The binder covered a patch of a bacterial ArsR-type helix-turn-helix protein where nonpolar helical side chains lie beside an acidic stretch, with a basic tail nearby. The effects on binding described here are plausible, but they and the structures were computed and never measured.

Target sequence: MDTTDFIDQQEHIETAARALKAIAHPLRLKILCVLGGAEICVQDIVEAVGTSQSNISQHLAIMRDKRVLLARKDANRVYYRIGDPRTLQLIGLMREAFCGEPCRPAKRN

Starting nanobody: DVQLQASGGGSVQAGGSLRLSCVASQNVFDFNFMGWYRQVPGSQRERVALIAVFGNNYAGSVEGRFTISRDNAKNSIYLQMNNLKPEDSAVYYCRAVFGRSYWGQGTQVTVSS

The two are predicted to dock like this:
């Protein structure tokens, strides 16, 4: 392993750690499960998760800024979707490993 | 498109029970979530109960009295309504979110004193 390979591996480790931190919150995990493979407006996410709109919007913004979610504005609504579908696979594996429950996310629309 | 057909409304005396059914045109586990809503004339439609992958949630006014459930084999969700009160009288609608929102036709629930 030369110095270039070592530096690249360090950057990959830090990138992975930041991504995990971005989703490591009970509310964010609920949001990701509601989204599944679909694109849903903020009001529907708020309704499904059941906490305040301001709280949900804050978590959505954090996950968008960390590139976990992608946002799209259409008319008077903001829609969110998961940027990389492997994020759901990761969450599913975590649930199986630690909780014994399979994750069954919504199908793509 | 997703089609939803709600049924099971009717008239009952206070303290009685009703069970609402909503049949979807596809597997109910495909949706982001489903739920029951109700509307009294002149008011906004309000959430009664939702069912999602991580669990169910209920409006405070119905918690402990109403139970939402689903049956994959019948592509259906249900709302079991027990200990009904006159204030539960409304038109009830089922809803499915599959990217966007789909609504069933209303079914009237009337609870007499």
């Amino acid at each position: 392993m030369d110095t270039t390979d070592f530096i690249d591996q360090q950057e990959h480790i830090e990138t992975a750690a930041r991504a995990l931190k971005a989703i490591a919150h009970p509310l964010r995990l609920k949001i990701l499960c509601v989204l599944g493979g679909a694109e849903i407006c903020v009001q529907d996410i708020v309704e499904a998760v059941g906490t305040s709109q301001s709280n949900i919007s804050q978590h959505l913004a954090i996950m968008r800024d960390k590139r976990v979610l992608l946002a799209r504005k259409d008319a008077n609504r903001v829609y969110y979707r998961i940027g990389d579908p492997r994020t759901l696979q990761l969450i599913g594996l975590m649930r199986e490993a630690f909780c014994g429950e399979p994750c069954r996310p919504a199908k793509r629309n | 498109d997703v089609q939803l057909q709600a049924s099971g409304g009717g008239s009952v005396q206070a303290g009685g029970s009703l069970r609402l059914s909503c049949v979807a045109s596809q597997n109910v586990f495909d949706f982001n979530f489903m739920g029951w809503y109700r509307q009294v004339p002149g008011s906004q439609r309000e959430r009664v109960a939702l069912i999602a992958v991580f669990g169910n949630n209920y409006a405070g006014s119905v918690e402990g009295r109403f139970t939402i459930s689903r049956d994959n084999a019948k592509n259906s969700i249900y709302l079991q309504m027990n200990n009904l009160k006159p204030e539960d009288s409304a038109v009830y609608y089922c809803r499915a979110v599959f990217g966007r929102s789909y609504w069933g036709q209303g079914t009237q629930v009337t609870v007499s004193s």

Residues are numbered sequentially along each chain, without an antibody numbering scheme. At the start, the binder's CDR1 lay against the target's Val34, Leu35 and tail, its CDR2 covered Lys30, Val34 and Val49, and its CDR3 reached both the tail and the acidic Asp44 and Glu47. Mutations always refer to the binder.

Trial 1 put glutamine in place of Asn27, which grazed the target's Arg104, and methionine in place of Phe33, which rested on the target's Asp44 and Ala48. The predicted loss was large. No reliable pose emerged, perhaps because flexible methionine could not replace a flat ring, though the two CDR1 mutations were not separated.

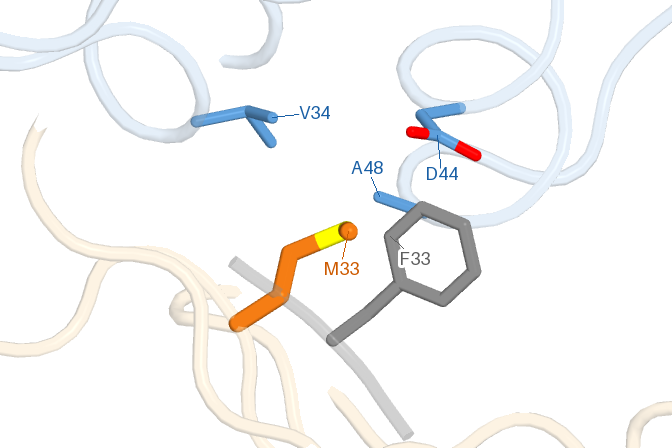
Methionine in place of Phe33 near the target's Val34, Asp44 and Ala48, with the old side chain gray, the new one orange and target residues blue. The close-ups each come from a single predicted structure, whose polar contacts are dashed; the text follows the consensus of the predictions, so the two can differ.

Trial 2 introduced methionine in place of Phe31, proline in place of Val53, serine in place of Asn56 and lysine in place of Phe98. Phe31 had brushed the target's Ala106, Val53 had leaned on Arg104, Asn56 had no lasting contact, and Phe98 had covered Lys107 through Asn109. The modelled interface improved, and all four were kept. In a shifted pose, Pro53 skimmed the target's Cys33, Cys103 and Arg104, Ser56 skimmed Asn109, and Met31 and Lys98 had no steady partner. The binder's Phe29 and Asp30 also lost tail contacts, so the contacts do not explain the gain, though proline may have stiffened CDR2.

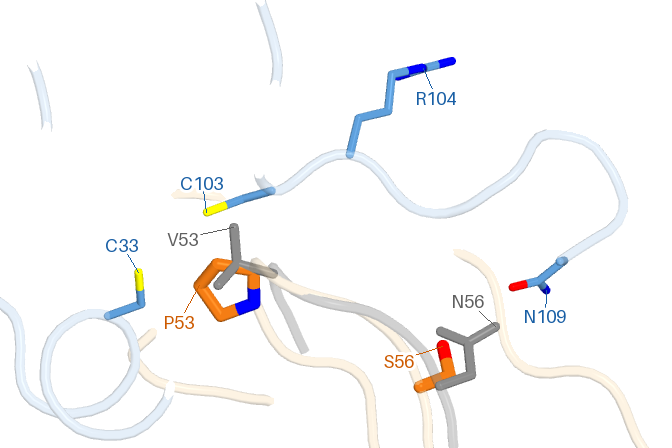
Proline in place of Val53 and serine in place of Asn56, with the target's Cys33, Cys103, Arg104 and Asn109.

In trial 3, phenylalanine went in place of Asn32 and isoleucine in place of Phe33. Asn32 had hydrogen-bonded to the backbone of the target's Val34 and Leu35 and touched Ile40, while Phe33 lay on Asp44 and Ala48. The variant was far less likely to bind, by the model, and had no dependable pose. Phenylalanine's side chain cannot make asparagine's hydrogen bonds, which may be part of the reason.

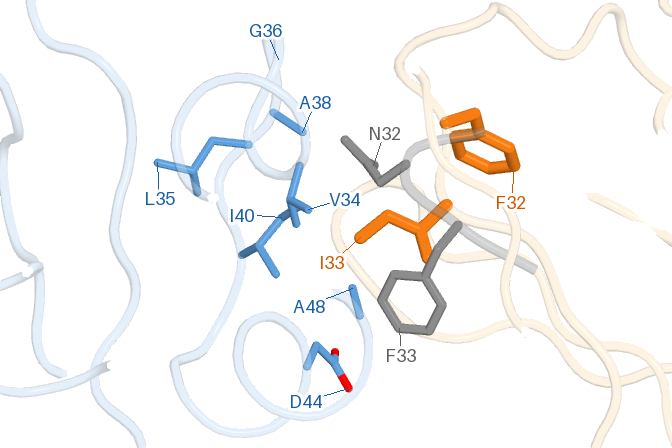
Phenylalanine in place of Asn32 and isoleucine in place of Phe33, by the target's Val34, Leu35, Asp44 and Ala48.

Trial 4 tried leucine in place of Phe54, which sat on the target's Lys30, Val34 and Val49, and asparagine in place of Gly55, which had no steady contact. This design was predicted to bind more tightly and became the best design so far. As the pose shifted, Leu54 settled against the target's Leu29, Lys30, Cys33 and Arg95, while Asn55 lay along Lys30 and hydrogen-bonded to the backbone of Ala48 and Val49. The binder's Pro53 and Asn57 gained contact with Val34 and Gly50, respectively. A smaller nonpolar group beside an amide probably suited this helix end, where backbone carbonyls are typically exposed.

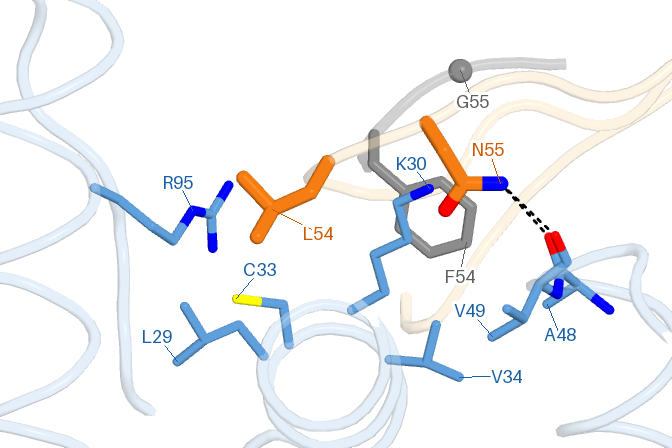
Leucine in place of Phe54 and asparagine in place of Gly55, among the target's Leu29, Lys30, Cys33, Ala48 and Val49.

Trial 5 placed tryptophan in place of Asp30, then salt-bridged to the target's Arg104, and leucine in place of Lys98, which had no regular partner. The pair was expected to hurt badly. No convincing pose remained, possibly because a bulky indole fitted poorly beside the tail.

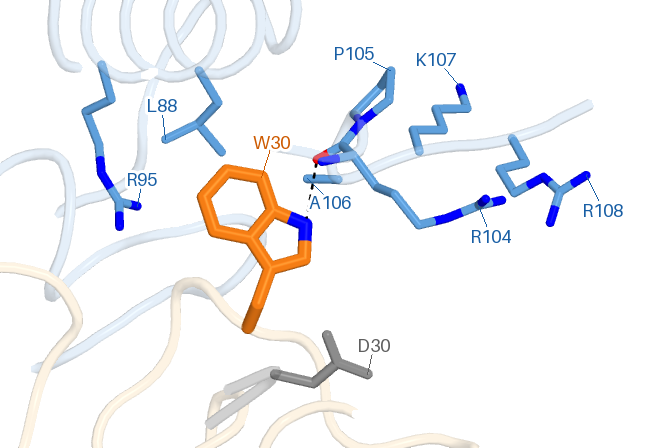
Tryptophan in place of Asp30, near the target's Arg104 through Arg108.

Trial 6 used valine in place of Asn32, the partner of the target's Val34 and Leu35 backbone, and asparagine in place of Phe33, which covered Asp44 and Ala48. The modelled interface deteriorated sharply, leaving no trustworthy pose. The mutations probably reversed a useful pattern, removing an amide from backbone partners and a ring from a packing surface.

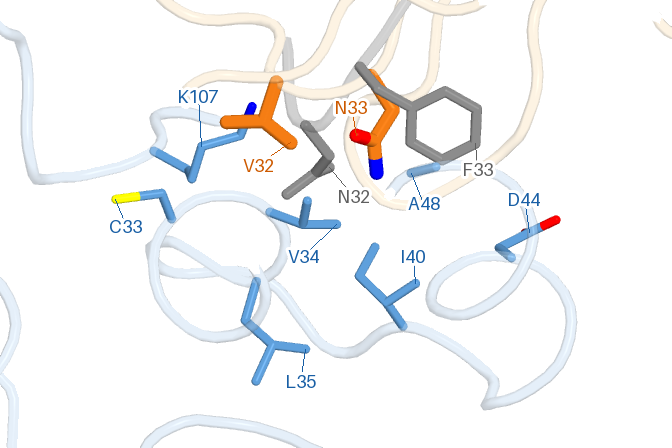
Valine in place of Asn32 and asparagine in place of Phe33, laid onto the earlier pose by the target's Val34, Leu35 and Ala48.

Trial 7 combined tryptophan in place of Phe33, threonine in place of Ala52, valine in place of Pro53 and glutamate in place of Lys98. Phe33 had lain on the target's Asp44 and Ala48, Ala52 had grazed Val34 and Ala48, Pro53 had pressed on Cys33 and Val34, and Lys98 was free. A large predicted loss followed, with no settled pose. Enlarging both residues near the target's Ala48 may have crowded it.

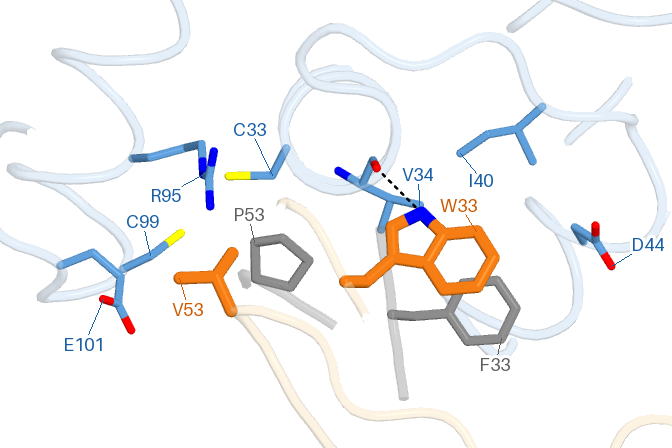
Tryptophan in place of Phe33 and valine in place of Pro53, with the target's Cys33, Val34, Ile40 and Asp44.

Trial 8 brought isoleucine in place of Val28, phenylalanine in place of Met31, valine in place of Pro53 and proline in place of Ser56. Only Pro53 had steady contacts, with the target's Cys33 and Val34. The result was predicted to bind much more weakly. The pose moved, Val53 met the target's Cys103, and Phe31's backbone hydrogen-bonded to Arg104, while Ile28 and Pro56 stayed free. Leu54 lost the target's Leu29, and Asn55 lost Lys30 and Ala48. Tail contacts apparently did not compensate for a looser hold on the helices.

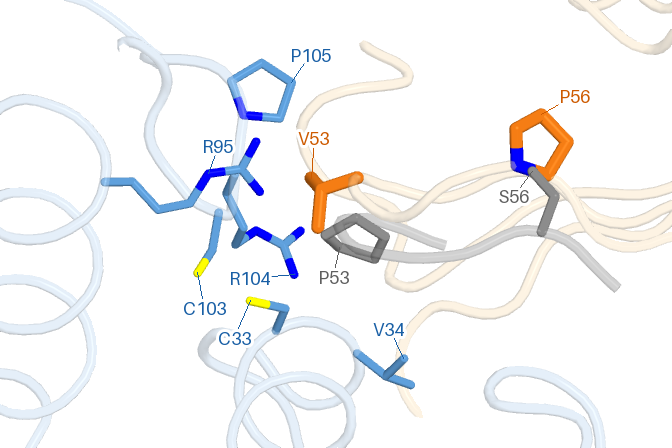
Valine in place of Pro53 and proline in place of Ser56, with the target's Cys33, Val34, Cys103 and Arg104.

Trial 9 had aspartate in place of Asn27, which lacked a steady partner, and glycine in place of Asn55, which engaged the target's Lys30, Ala48 and Val49. By the model, binding became much less likely. No clear pose formed. Earlier designs had managed with glycine here, but the rearranged CDR2 may have come to rely on the amide.

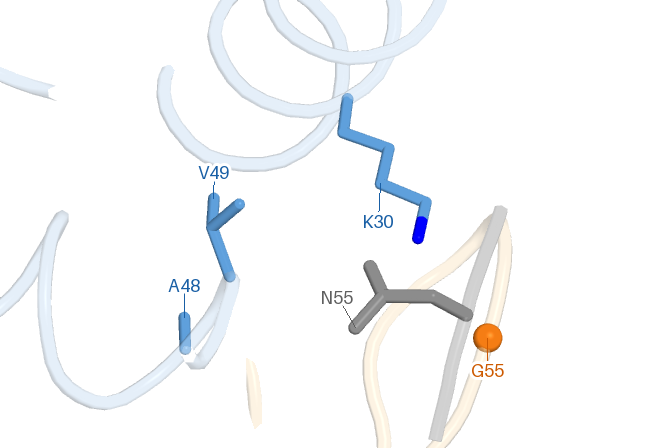
Glycine in place of Asn55, beside the target's Lys30, Ala48 and Val49.

Trial 10 set arginine in place of Asp30, isoleucine in place of Asn32, phenylalanine in place of the binder's Arg95 and valine in place of Gly99. Asp30 had paired with the target's Arg104, Asn32 with the Val34 and Leu35 backbone, and Arg95 with Asp44 and Glu47, while Gly99 skimmed Ala38 through Ile40. These mutations were expected to hurt greatly, and no pose was credible. Removing so many polar partners at once was the likely cause.

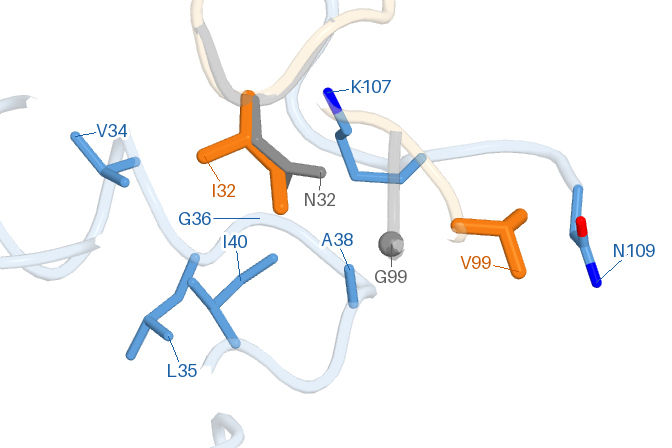
Isoleucine in place of Asn32 and valine in place of Gly99, laid onto the earlier pose by the target's Val34, Leu35, Ala38 and Ile40.

Trial 11 tested tyrosine in place of Asp30, methionine in place of Asn55, tyrosine in place of the binder's Arg95 and threonine in place of Gly99. The old residues had met, respectively, the target's Arg104, the Lys30 and Ala48 region, the acidic pair and, lightly, Ala38 through Ile40. The predicted loss was severe, and the pose was uncertain. Tyrosine cannot balance acidic charges, nor methionine replace an amide, so several losses may have added up.

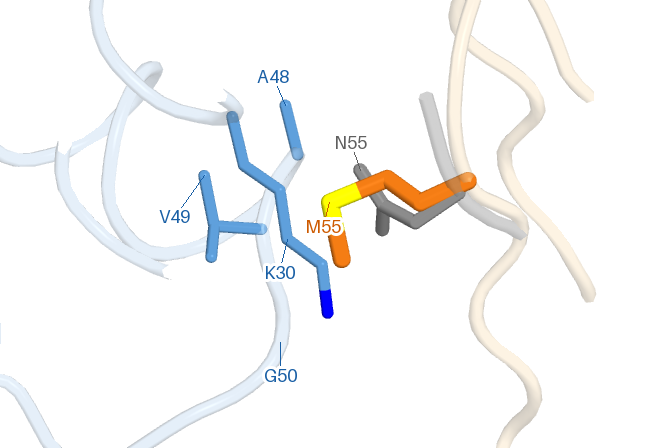
Methionine in place of Asn55, laid onto the earlier pose by the target's Lys30, Ala48, Val49 and Gly50.

Trial 12 put isoleucine in place of Val28, which had no lasting contact, and phenylalanine in place of Val97, which just reached the target's Ile40. This brought a predicted gain, and both were carried forward. Phe97 covered the target's Ile40 and Asp44, while Ile28 remained free. The pose shifted so that the binder's Phe33 left Asp44, and its Phe29 lay on the target's Arg95 and Glu96, with a backbone hydrogen bond to the former. The ring plausibly filled space that valine could not, although it was never tested alone.

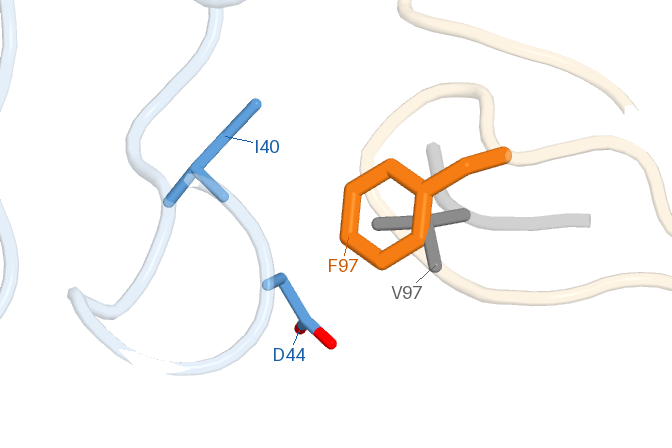
Phenylalanine in place of Val97, with the target's Ile40 and Asp44.

Trial 13 introduced aspartate in place of Asn55 and tyrosine in place of Asn57. Between them, these asparagines had hydrogen-bonded to the target's backbone from Glu47 to Val49 and touched Lys30 and Gly50. The modelled interface deteriorated greatly, with no reliable pose. Aspartate's side chain cannot donate hydrogen bonds to carbonyls, and tyrosine was probably too long to stand in for asparagine.

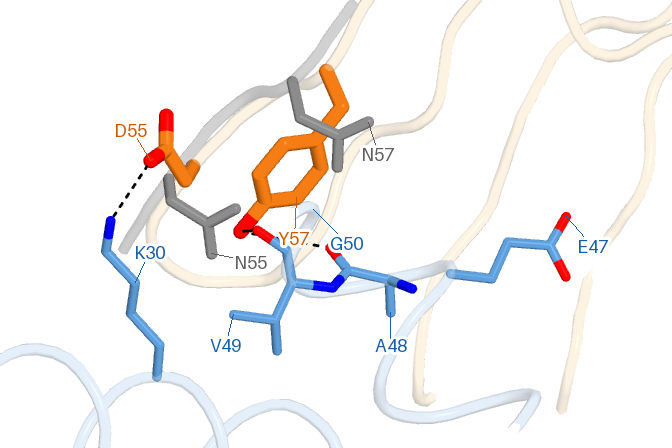
Aspartate in place of Asn55 and tyrosine in place of Asn57, by the target's Lys30 and Glu47 through Gly50.

Trial 14 tried glutamate in place of Asn27, which brushed the target's Cys103 through Pro105, and tyrosine in place of Asp30, the partner of Arg104. The variant was predicted to bind far more weakly and found no firm pose. Bulk at position 30 may again have been a problem, although glutamate could have contributed.

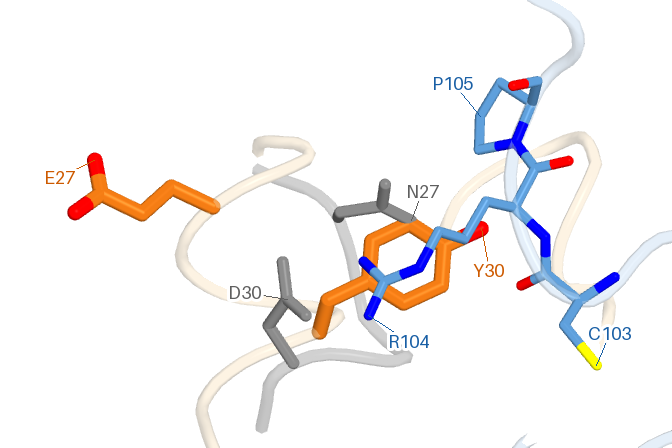
Glutamate in place of Asn27 and tyrosine in place of Asp30, laid onto the earlier pose by the target's Cys103, Arg104 and Pro105.

Trial 15 used phenylalanine in place of Asn32 and methionine in place of Asn57, which had hydrogen-bonded to the target's backbone at Val34 and Leu35 and at Glu47 and Ala48, respectively. The design was much less likely to bind, by the model. Its pose was unresolved, presumably because neither nonpolar side chain could satisfy those backbone groups.

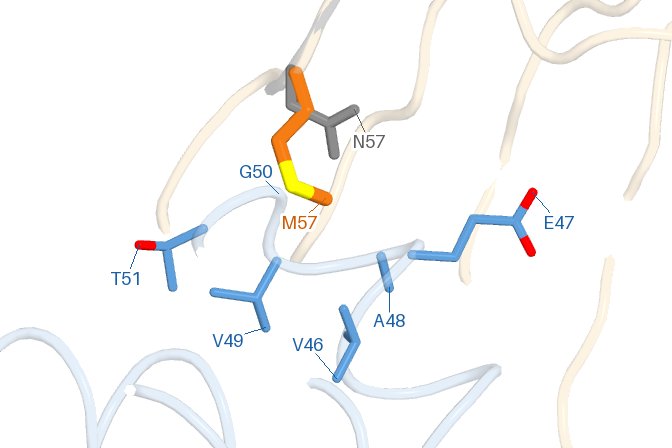
Methionine in place of Asn57, laid onto the earlier pose by the target's Glu47, Ala48 and Gly50.

Trial 16 placed threonine in place of Asp30, still paired with the target's Arg104, and alanine in place of Leu50, which rested on Glu47. Predicted binding was essentially unchanged, and the best design so far stayed. Thr30 had no steady contact, Ala50 only grazed the target's Glu47 and Ala48, and the binder's Phe29 and Asn72 lost tail contacts. New packing by the binder's Phe33, Arg47 and Asn57 on Asp44, Glu47 and Val49 may have compensated. The Arg104 salt bridge thus seemed dispensable here.

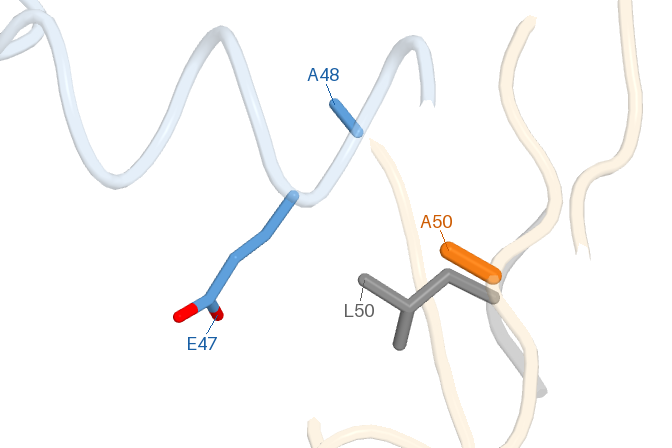
Alanine in place of Leu50, beside the target's Glu47 and Ala48.

The best design overall came from trial 12 and retained the mutations of trials 2 and 4. It had a confident modelled interface and was far more likely to bind than the start, by the model.

Final sequence: DVQLQASGGGSVQAGGSLRLSCVASQNIFDMNFMGWYRQVPGSQRERVALIAPLNSNYAGSVEGRFTISRDNAKNSIYLQMNNLKPEDSAVYYCRAFKGRSYWGQGTQVTVSS

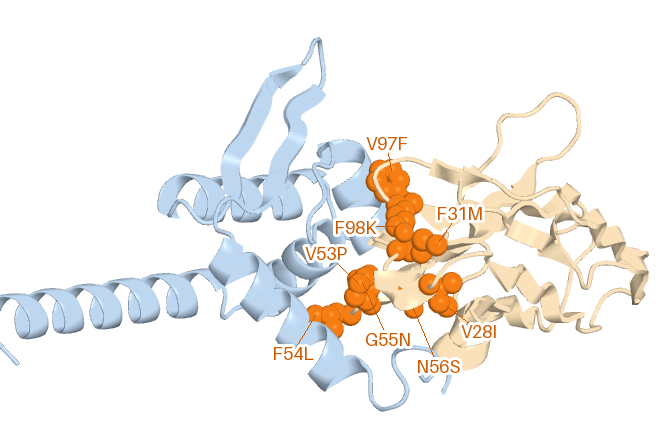
The final complex, with the target pale blue, the binder pale orange and side chains that differ from the start as orange spheres.

Mutations always came in groups, so individual preferences are inferences. The predictions favor asparagines at binder positions 32, 55 and 57, hydrogen-bonding to the target's backbone at Val34, Leu35 and Glu47 through Val49. They also favor the binder's Arg95 opposite Asp44 and Glu47, with Tyr37 hydrogen-bonding to Glu47. Around these polar contacts, they favor compact Pro53 and Leu54 against the target's Leu29 to Val34 stretch, Phe33 on Ala48, Phe97 on Ile40, and Phe29 near the target's Arg95 and Glu96. Contacts with the tail appeared more negotiable, and binder position 30 accepted aspartate or threonine. The predictions argue against bulky residues there, against replacing the three asparagines, Phe33 or the binder's Arg95, and against trading a hold on the helices for contacts with the tail.